An isoleucine, exposed on a helix between two lysines, marked this site on an endonuclease from Gammaproteobacteria. Beside the helix ran a loop rich in small residues. The starting design was a helical minibinder of 65 residues.

Target sequence: MFIKDIDFQVSFSDFSEKHYKKRFQKKYTKEWAITEKAIIESLKRVYRLKDTDRLDCIKFCEPYGLFKFDFAVAGTQKSPKKSGNRIILFLDNEKENIDVLLIYHKDDLEKRRSETEAWKYLIKNNFPTIWKNIFNSHDNP

Starting binder: MTLEELKENYPAFVELYLEARKKYSESELFKILKGAFAQILGDESKEDIAEAYQLLKEAAEKQAQ

Modelled complex:
Amino acid sequence: MFIKDIDFQVSFSDFSEKHYKKRFQKKYTKEWAITEKAIIESLKRVYRLKDTDRLDCIKFCEPYGLFKFDFAVAGTQKSPKKSGNRIILFLDNEKENIDVLLIYHKDDLEKRRSETEAWKYLIKNNFPTIWKNIFNSHDNP
Amino acid sequence: MTLEELKENYPAFVELYLEARKKYSESELFKILKGAFAQILGDESKEDIAEAYQLLKEAAEKQAQ
Repeated sequence: MFIKDIDFQVSFSDFSEKHYKKRFQKKYTKEWAITEKAIIESLKRVYRLKDTDRLDCIKFCEPYGLFKFDFAVAGTQKSPKKSGNRIILFLDNEKENIDVLLIYHKDDLEKRRSETEAWKYLIKNNFPTIWKNIFNSHDNP
Repeated sequence: MTLEELKENYPAFVELYLEARKKYSESELFKILKGAFAQILGDESKEDIAEAYQLLKEAAEKQAQ
């Protein structure tokens, strides 16, 4: 797994903004703007996060990577790891982009599924091109 | 860590401090910024987080004179 040692461009998908970011903004009306800025700054330098317990590689298929990232809301006094807050992100080494696909708390996902089953279902249905590039490519080692 | 090192390596800390200062009382400010700085630096960097906050606070107080 190789992540370029450069600043990545970070964006939020329309899906994540409409469905999950609104929930965080509603619950943390005062804190979310500061929290979001801190998340973006952390992900810009994603190469500093590799080999830490805050970034977990789900699957890597050069130039593409799918990762789970832990974050905490400012002012809640919980560590990113203990918060239950997660981001699923897509990394493109070639374009030097990170796209935040999902932003959720573990307790807010569909309860009939495990956390992993729930976010995979969301990615497959809402980001089919990313799903194909990561999970259905026969060129992936 | 020096203020110059902080500004060079973590310019977003200045932006976070100024933005938070507009929204939060002085008594709440460190609590909010501690979380935001930890997201960037990591939880294991608690001493560096407190130092970064103090450097920014002192710089802001000098500019207000």

All structures and binding changes described here were computed, and none was measured at the bench. Each variant was made from the best design so far, called the baseline, and compared with it.

## Variant 1

K23→L, Y24→S and L41→I were predicted to be very harmful together, leaving no reliable model of the complex. In the baseline, the binder's loop residue Y24 lay against target K30 and hydrogen-bonded to the backbone of K30 and E31. The other two positions only grazed the target, so losing the ring was the likeliest cause.

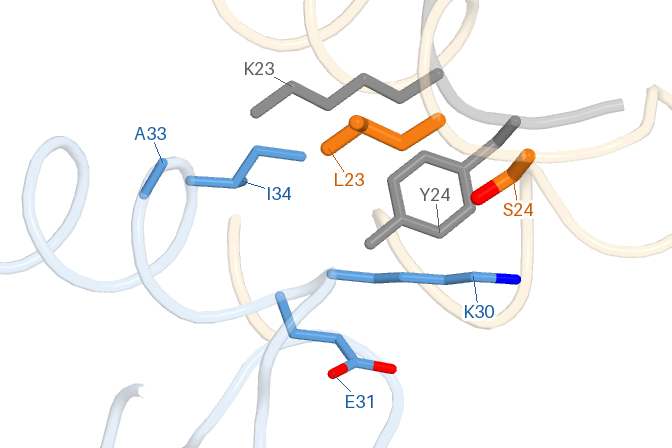
K23→L and Y24→S near target K30, E31 and A33, with old side chains gray, new ones orange and target residues blue. Here and below, any dashes link polar atoms that lie close in one sampled model; the text counts only contacts that most of the models share.

## Variant 2

With E19→L, Y24→R and Q39→G, predicted binding fell sharply and the binder's placement became uncertain. Binder E19 had formed a salt bridge with target K37, while Q39, on helix 3, had rested against target A38 and F71 and hydrogen-bonded to the backbone of D70 and A72. Losing either side chain, or the ring at 24, could have been responsible.

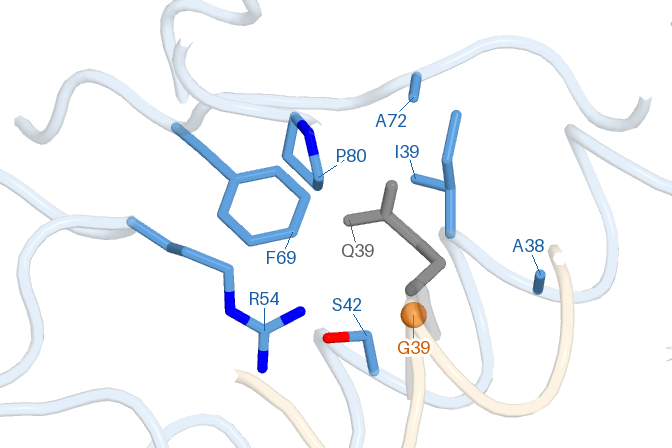
Q39→G, laid onto the earlier design's pose, near target A38, S42, R54 and A72.

## Variant 3

The helix 3 swaps G35→T and A38→I greatly improved predicted binding, and both were carried forward. Where glycine had made no lasting contact, binder T35 fitted against target A72 and A74 and hydrogen-bonded to the G75 backbone. Threonine's methyl and hydroxyl plausibly suited a loop of small side chains and accessible backbone. Binder I38 also reached target P80, so credit could not be divided.

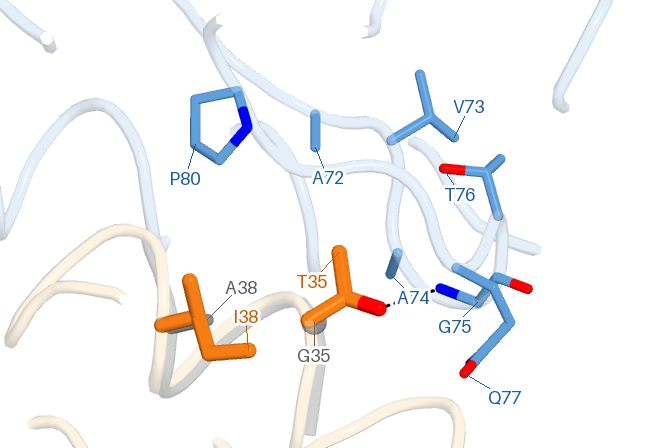
G35→T and A38→I beside target A72, A74, G75 and P80.

## Variant 4

A variant carrying K23→S, Q39→M and D43→E was predicted to bind worse. Methionine gained contact with target I39 but gave up glutamine's hydrogen bonds to the target's D70 and A72 backbone. Positions 23 and 43 changed little, while binder N9 lost its bond to target R45. No single cause stood out.

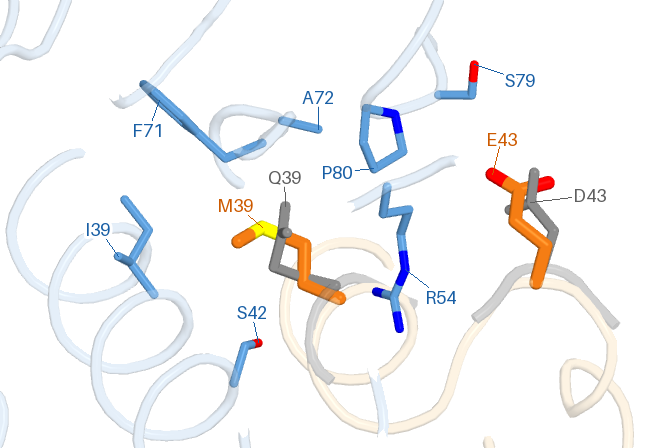
Q39→M and D43→E near target I39, F71, A72 and S79.

## Variant 5

E15→W, Y24→D and I40→Q strongly reduced predicted binding, and no convincing complex emerged. Binder E15 had paired with target K37, and I40 had leaned on target A38 and E41. The swaps removed a matching charge, an aromatic ring and a nonpolar side chain at once.

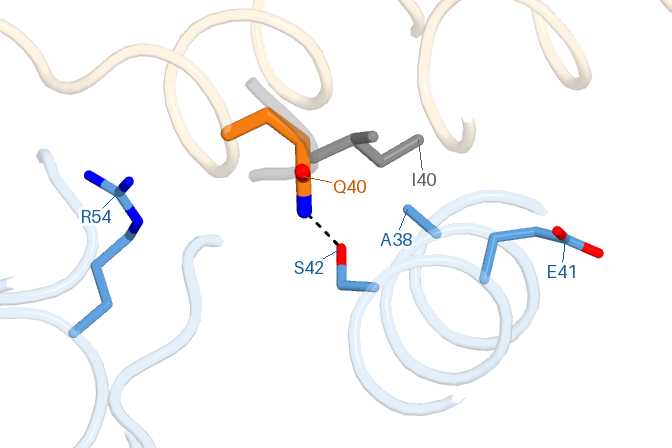
I40→Q beside target A38, E41 and S42.

## Variant 6

After E15→M, E28→Q and I32→K, the binder was predicted to bind much worse and could not be placed reliably. Its I32 had covered target I34, the exposed isoleucine, and A74. A charged lysine probably suited that nonpolar patch poorly, although the salt bridge from binder E15 was also removed.

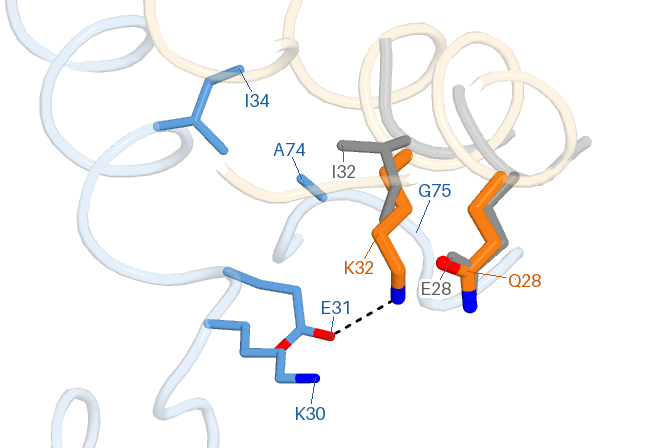
I32→K and E28→Q near target K30, I34 and A74.

## Variant 7

Y24→F and I38→S left predicted binding essentially unchanged, and the baseline stood. Phenylalanine lay against target K30 and E31 without tyrosine's hydrogen bond, and serine let go of target P80. This suggested that the ring mattered more than its hydroxyl, and that binder T35 had supplied most of the earlier gain.

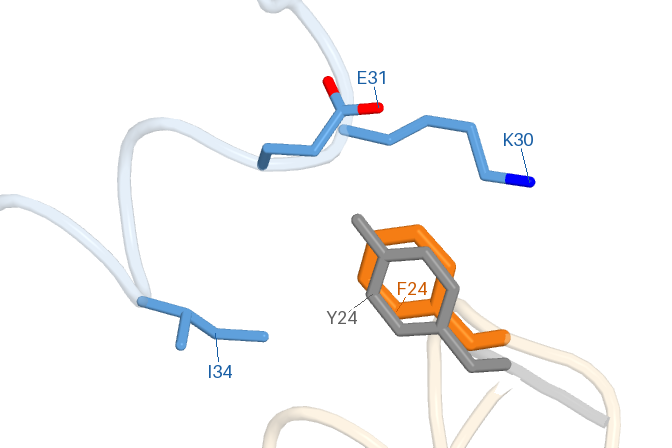
Y24→F beside target K30, E31 and I34.

## Variant 8

The combination of K23→S, Y24→F and E28→Q was predicted to be harmless, though it was not kept. Binder position 23 bonded to target K30 through its backbone, which serine could equally provide. F24 again met target K30 and E31, and Q28 stayed at the margin.

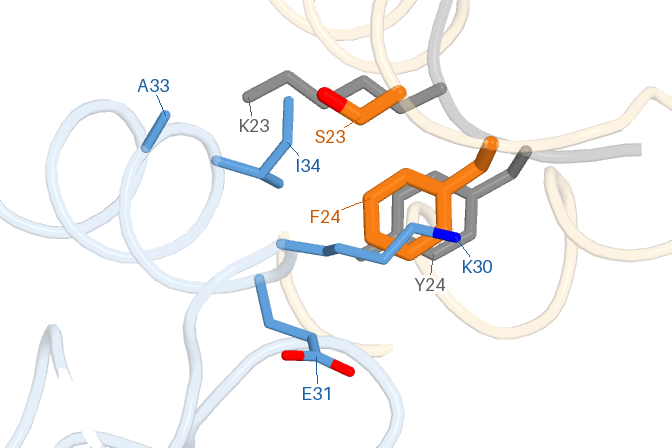
Y24→F and K23→S near target K30, E31 and A33.

## Variant 9

Pairing K31→A with I40→N cut predicted binding steeply and left the complex ill-defined. Alanine was probably too short to follow binder K31 along target G75 and Q77. Asparagine, like glutamine before it, put a polar amide where I40 had met target A38. Either change could have hurt.

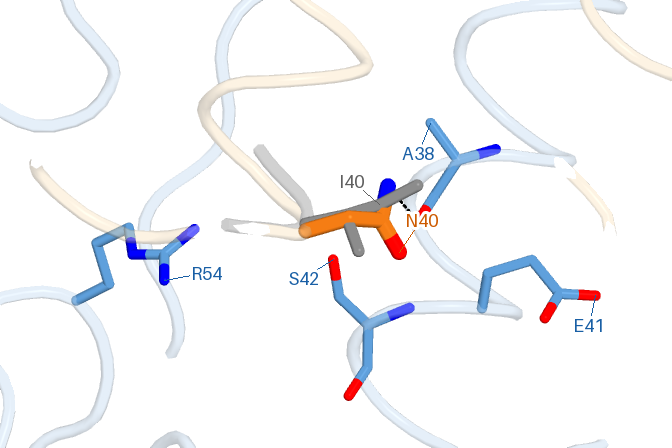
I40→N beside target A38, E41 and S42.

## Variant 10

Q39→F and G42→F were predicted to be severely harmful, with no dependable bound arrangement. Binder Q39 had sat among target A38, F71 and P80, where a rigid ring may not have fitted. Replacing the glycine may also have strained the binder's loop after helix 3.

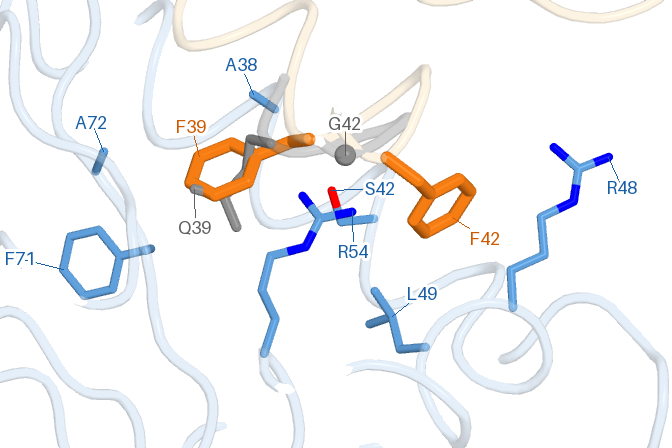
Q39→F and G42→F near target A38, S42, R54 and F71.

## Variant 11

With K31→R and D43→S, the design was predicted to bind far worse. Arginine hydrogen-bonded to the backbone of target G75 but left Q77, and serine lost a glancing touch with target S79. Binder I32 also parted from target I34, and Q39 from target P80. These modest shifts hardly explained so large a drop.

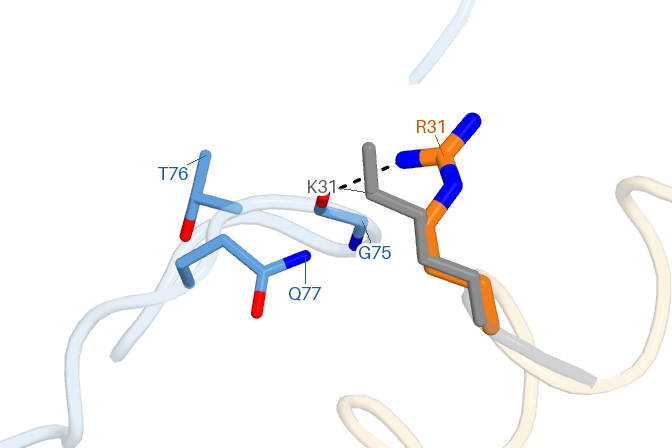
K31→R beside target G75, T76 and Q77.

## Variant 12

I32→A and T35→I greatly reduced predicted binding. Alanine no longer reached target I34. Isoleucine kept threonine's packing against target A72 and A74 but had no hydroxyl for the G75 backbone. Both losses plausibly contributed, and new salt bridges from binder E19 and E28, appearing as E15's broke, did not compensate.

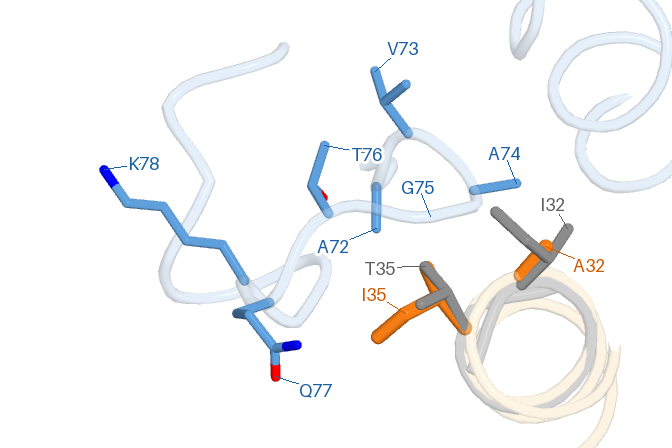
T35→I and I32→A beside target A72, A74 and G75.

## Variant 13

Y24→G, A36→L and L41→F gave much poorer predicted binding and no trustworthy complex. Beyond the loss of the ring at 24, binder A36 had lain close to target I34 and A38, where leucine may have crowded the interface. L41 had only brushed target R54.

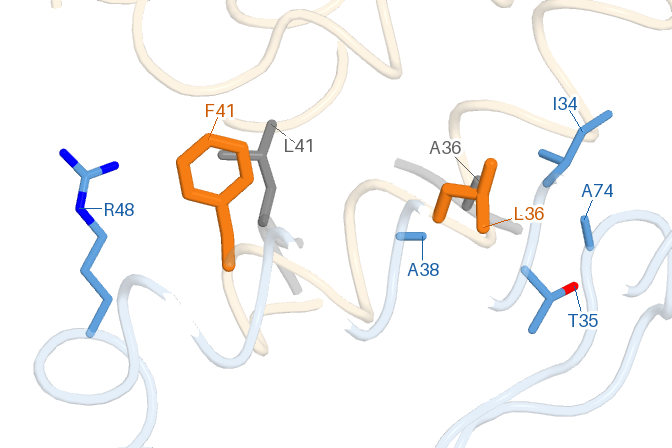
A36→L and L41→F near target I34, A38 and R48.

## Variant 14

The swaps N9→K, Y24→F and G42→P were predicted to be very harmful. Binder position 9 lost its backbone hydrogen bond to target R45, and I32 slipped off target I34. Because F24 made contacts tolerated earlier, suspicion fell on the lysine, near a target arginine, or on the proline, which restricts loop shape.

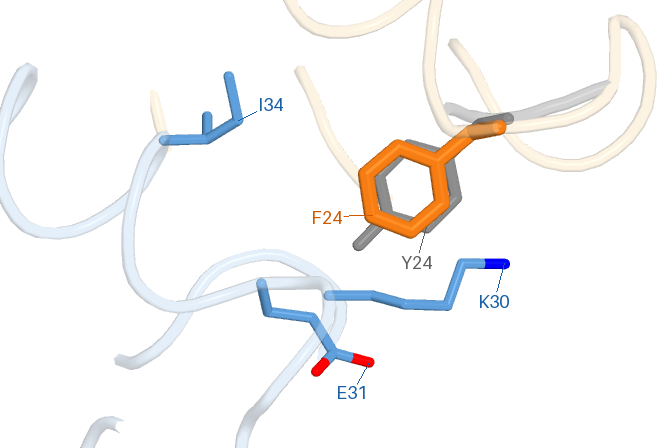
Y24→F with target K30, E31 and I34.

## Variant 15

N9→M with K23→L also lowered predicted binding sharply. The bond to target R45 vanished again, this time without an added charge, hinting that asparagine itself mattered. However, binder L23 moved onto target I34 while L16 and Y24 left it, offering a second explanation.

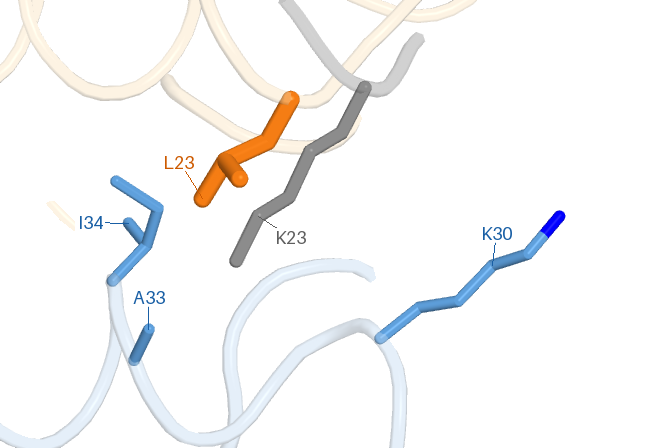
K23→L near target K30, A33 and I34.

## Variant 16

A variant with E19→M, Y24→F and I38→S was predicted to bind better and became the baseline. Binder E19, on helix 2, had touched only target I34 since variant 3, whereas methionine spread across A33, I34 and K37. The other two swaps had been neutral together in variant 7, which pointed to M19. Its flexible, nonpolar chain probably suited that surface, including the lysine's hydrocarbon stem.

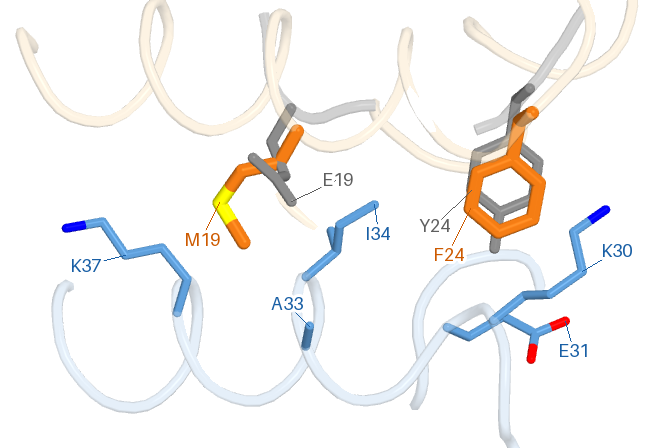
Y24→F and E19→M along target K30, A33, I34 and K37.

## Variant 17

M19→G, F24→Y and E28→K drastically reduced predicted binding, leaving the binder without a credible position. Tyrosine had served at 24 before, so the others were likelier culprits. Glycine removed methionine's packing and tends to weaken helices, while lysine brought a like charge near target K30.

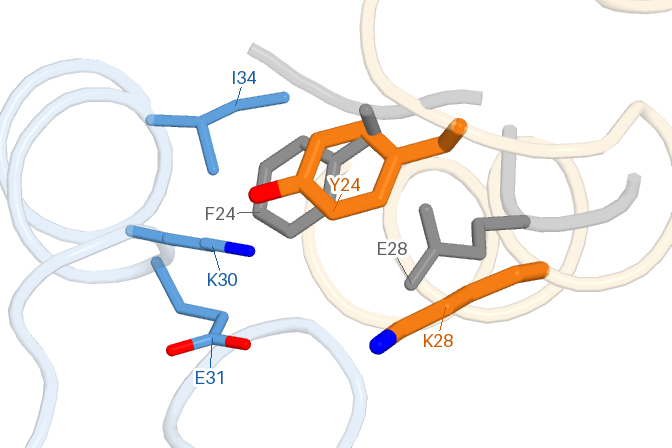
F24→Y and E28→K near target K30, E31 and I34.

## Variant 18

With E15→D and F24→K, predicted binding was far weaker. Aspartate preserved the salt bridge to target K37, but lysine kept none of the ring's contacts with target K30, E31 and I34. Neighbouring binder K23 also lost its backbone bond to K30. The missing ring was therefore the more probable cause.

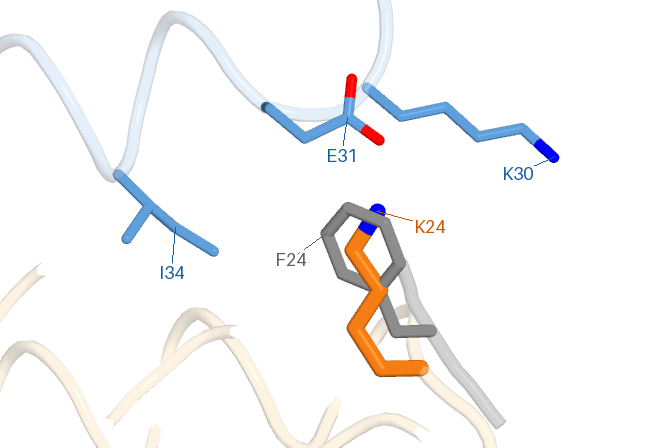
F24→K beside target K30, E31 and I34.

## Variant 19

I32→V and Q39→I were predicted to be helpful, and both were kept. Valine held on to target I34 but released A74. The new isoleucine nestled against target A38 and I39, retaining its backbone bonds to S42 and R54. Compact nonpolar packing may have offset glutamine's lost side-chain hydrogen bonds. Methionine had reached target I39 in a poorer variant, so shape or the accompanying swaps presumably mattered too.

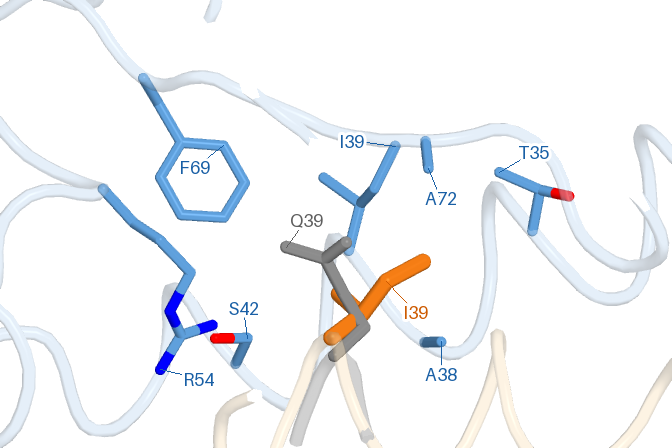
Q39→I among target A38, I39, S42 and R54.

## The resulting design

Variant 19 was the best overall and was predicted to bind far better than the start, with a confidently modelled interface. It carried E19→M, Y24→F, I32→V, G35→T, A38→S and Q39→I.

Final binder: MTLEELKENYPAFVELYLMARKKFSESELFKVLKTAFSIILGDESKEDIAEAYQLLKEAAEKQAQ

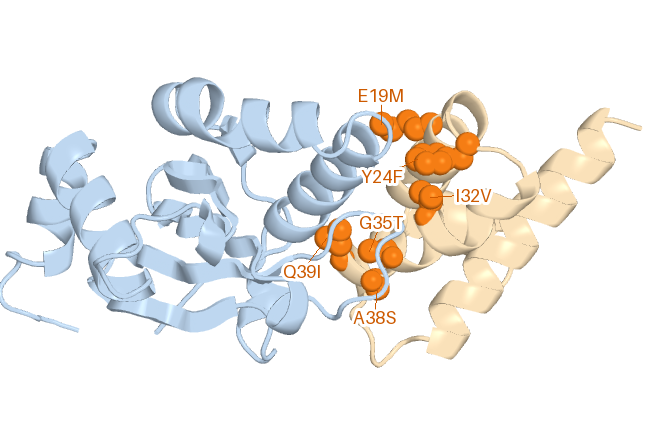
The whole final complex, with the target pale blue, the binder pale orange and side chains that differ from the start as orange spheres.

The predictions favored nonpolar cover for the target helix around I34 and A38. On the binder, that meant leucine at 16, methionine at 19, valine or isoleucine at 32, and isoleucine at 39 and 40, with glutamine also workable at 39. They favored an aromatic ring at 24 against target K30, and threonine at 35 to pack against the target loop and bond to its backbone. The better designs also retained binder N9 by target R45, an acid at 15 opposite target K37, and binder K31 along the target loop.

Mostly on the evidence of combined swaps, the predictions argued against removing the ring at 24, replacing N9, putting alanine or lysine at 32, using glycine or phenylalanine at 39, placing polar amides at 40, or adding bulk at 36 and 42.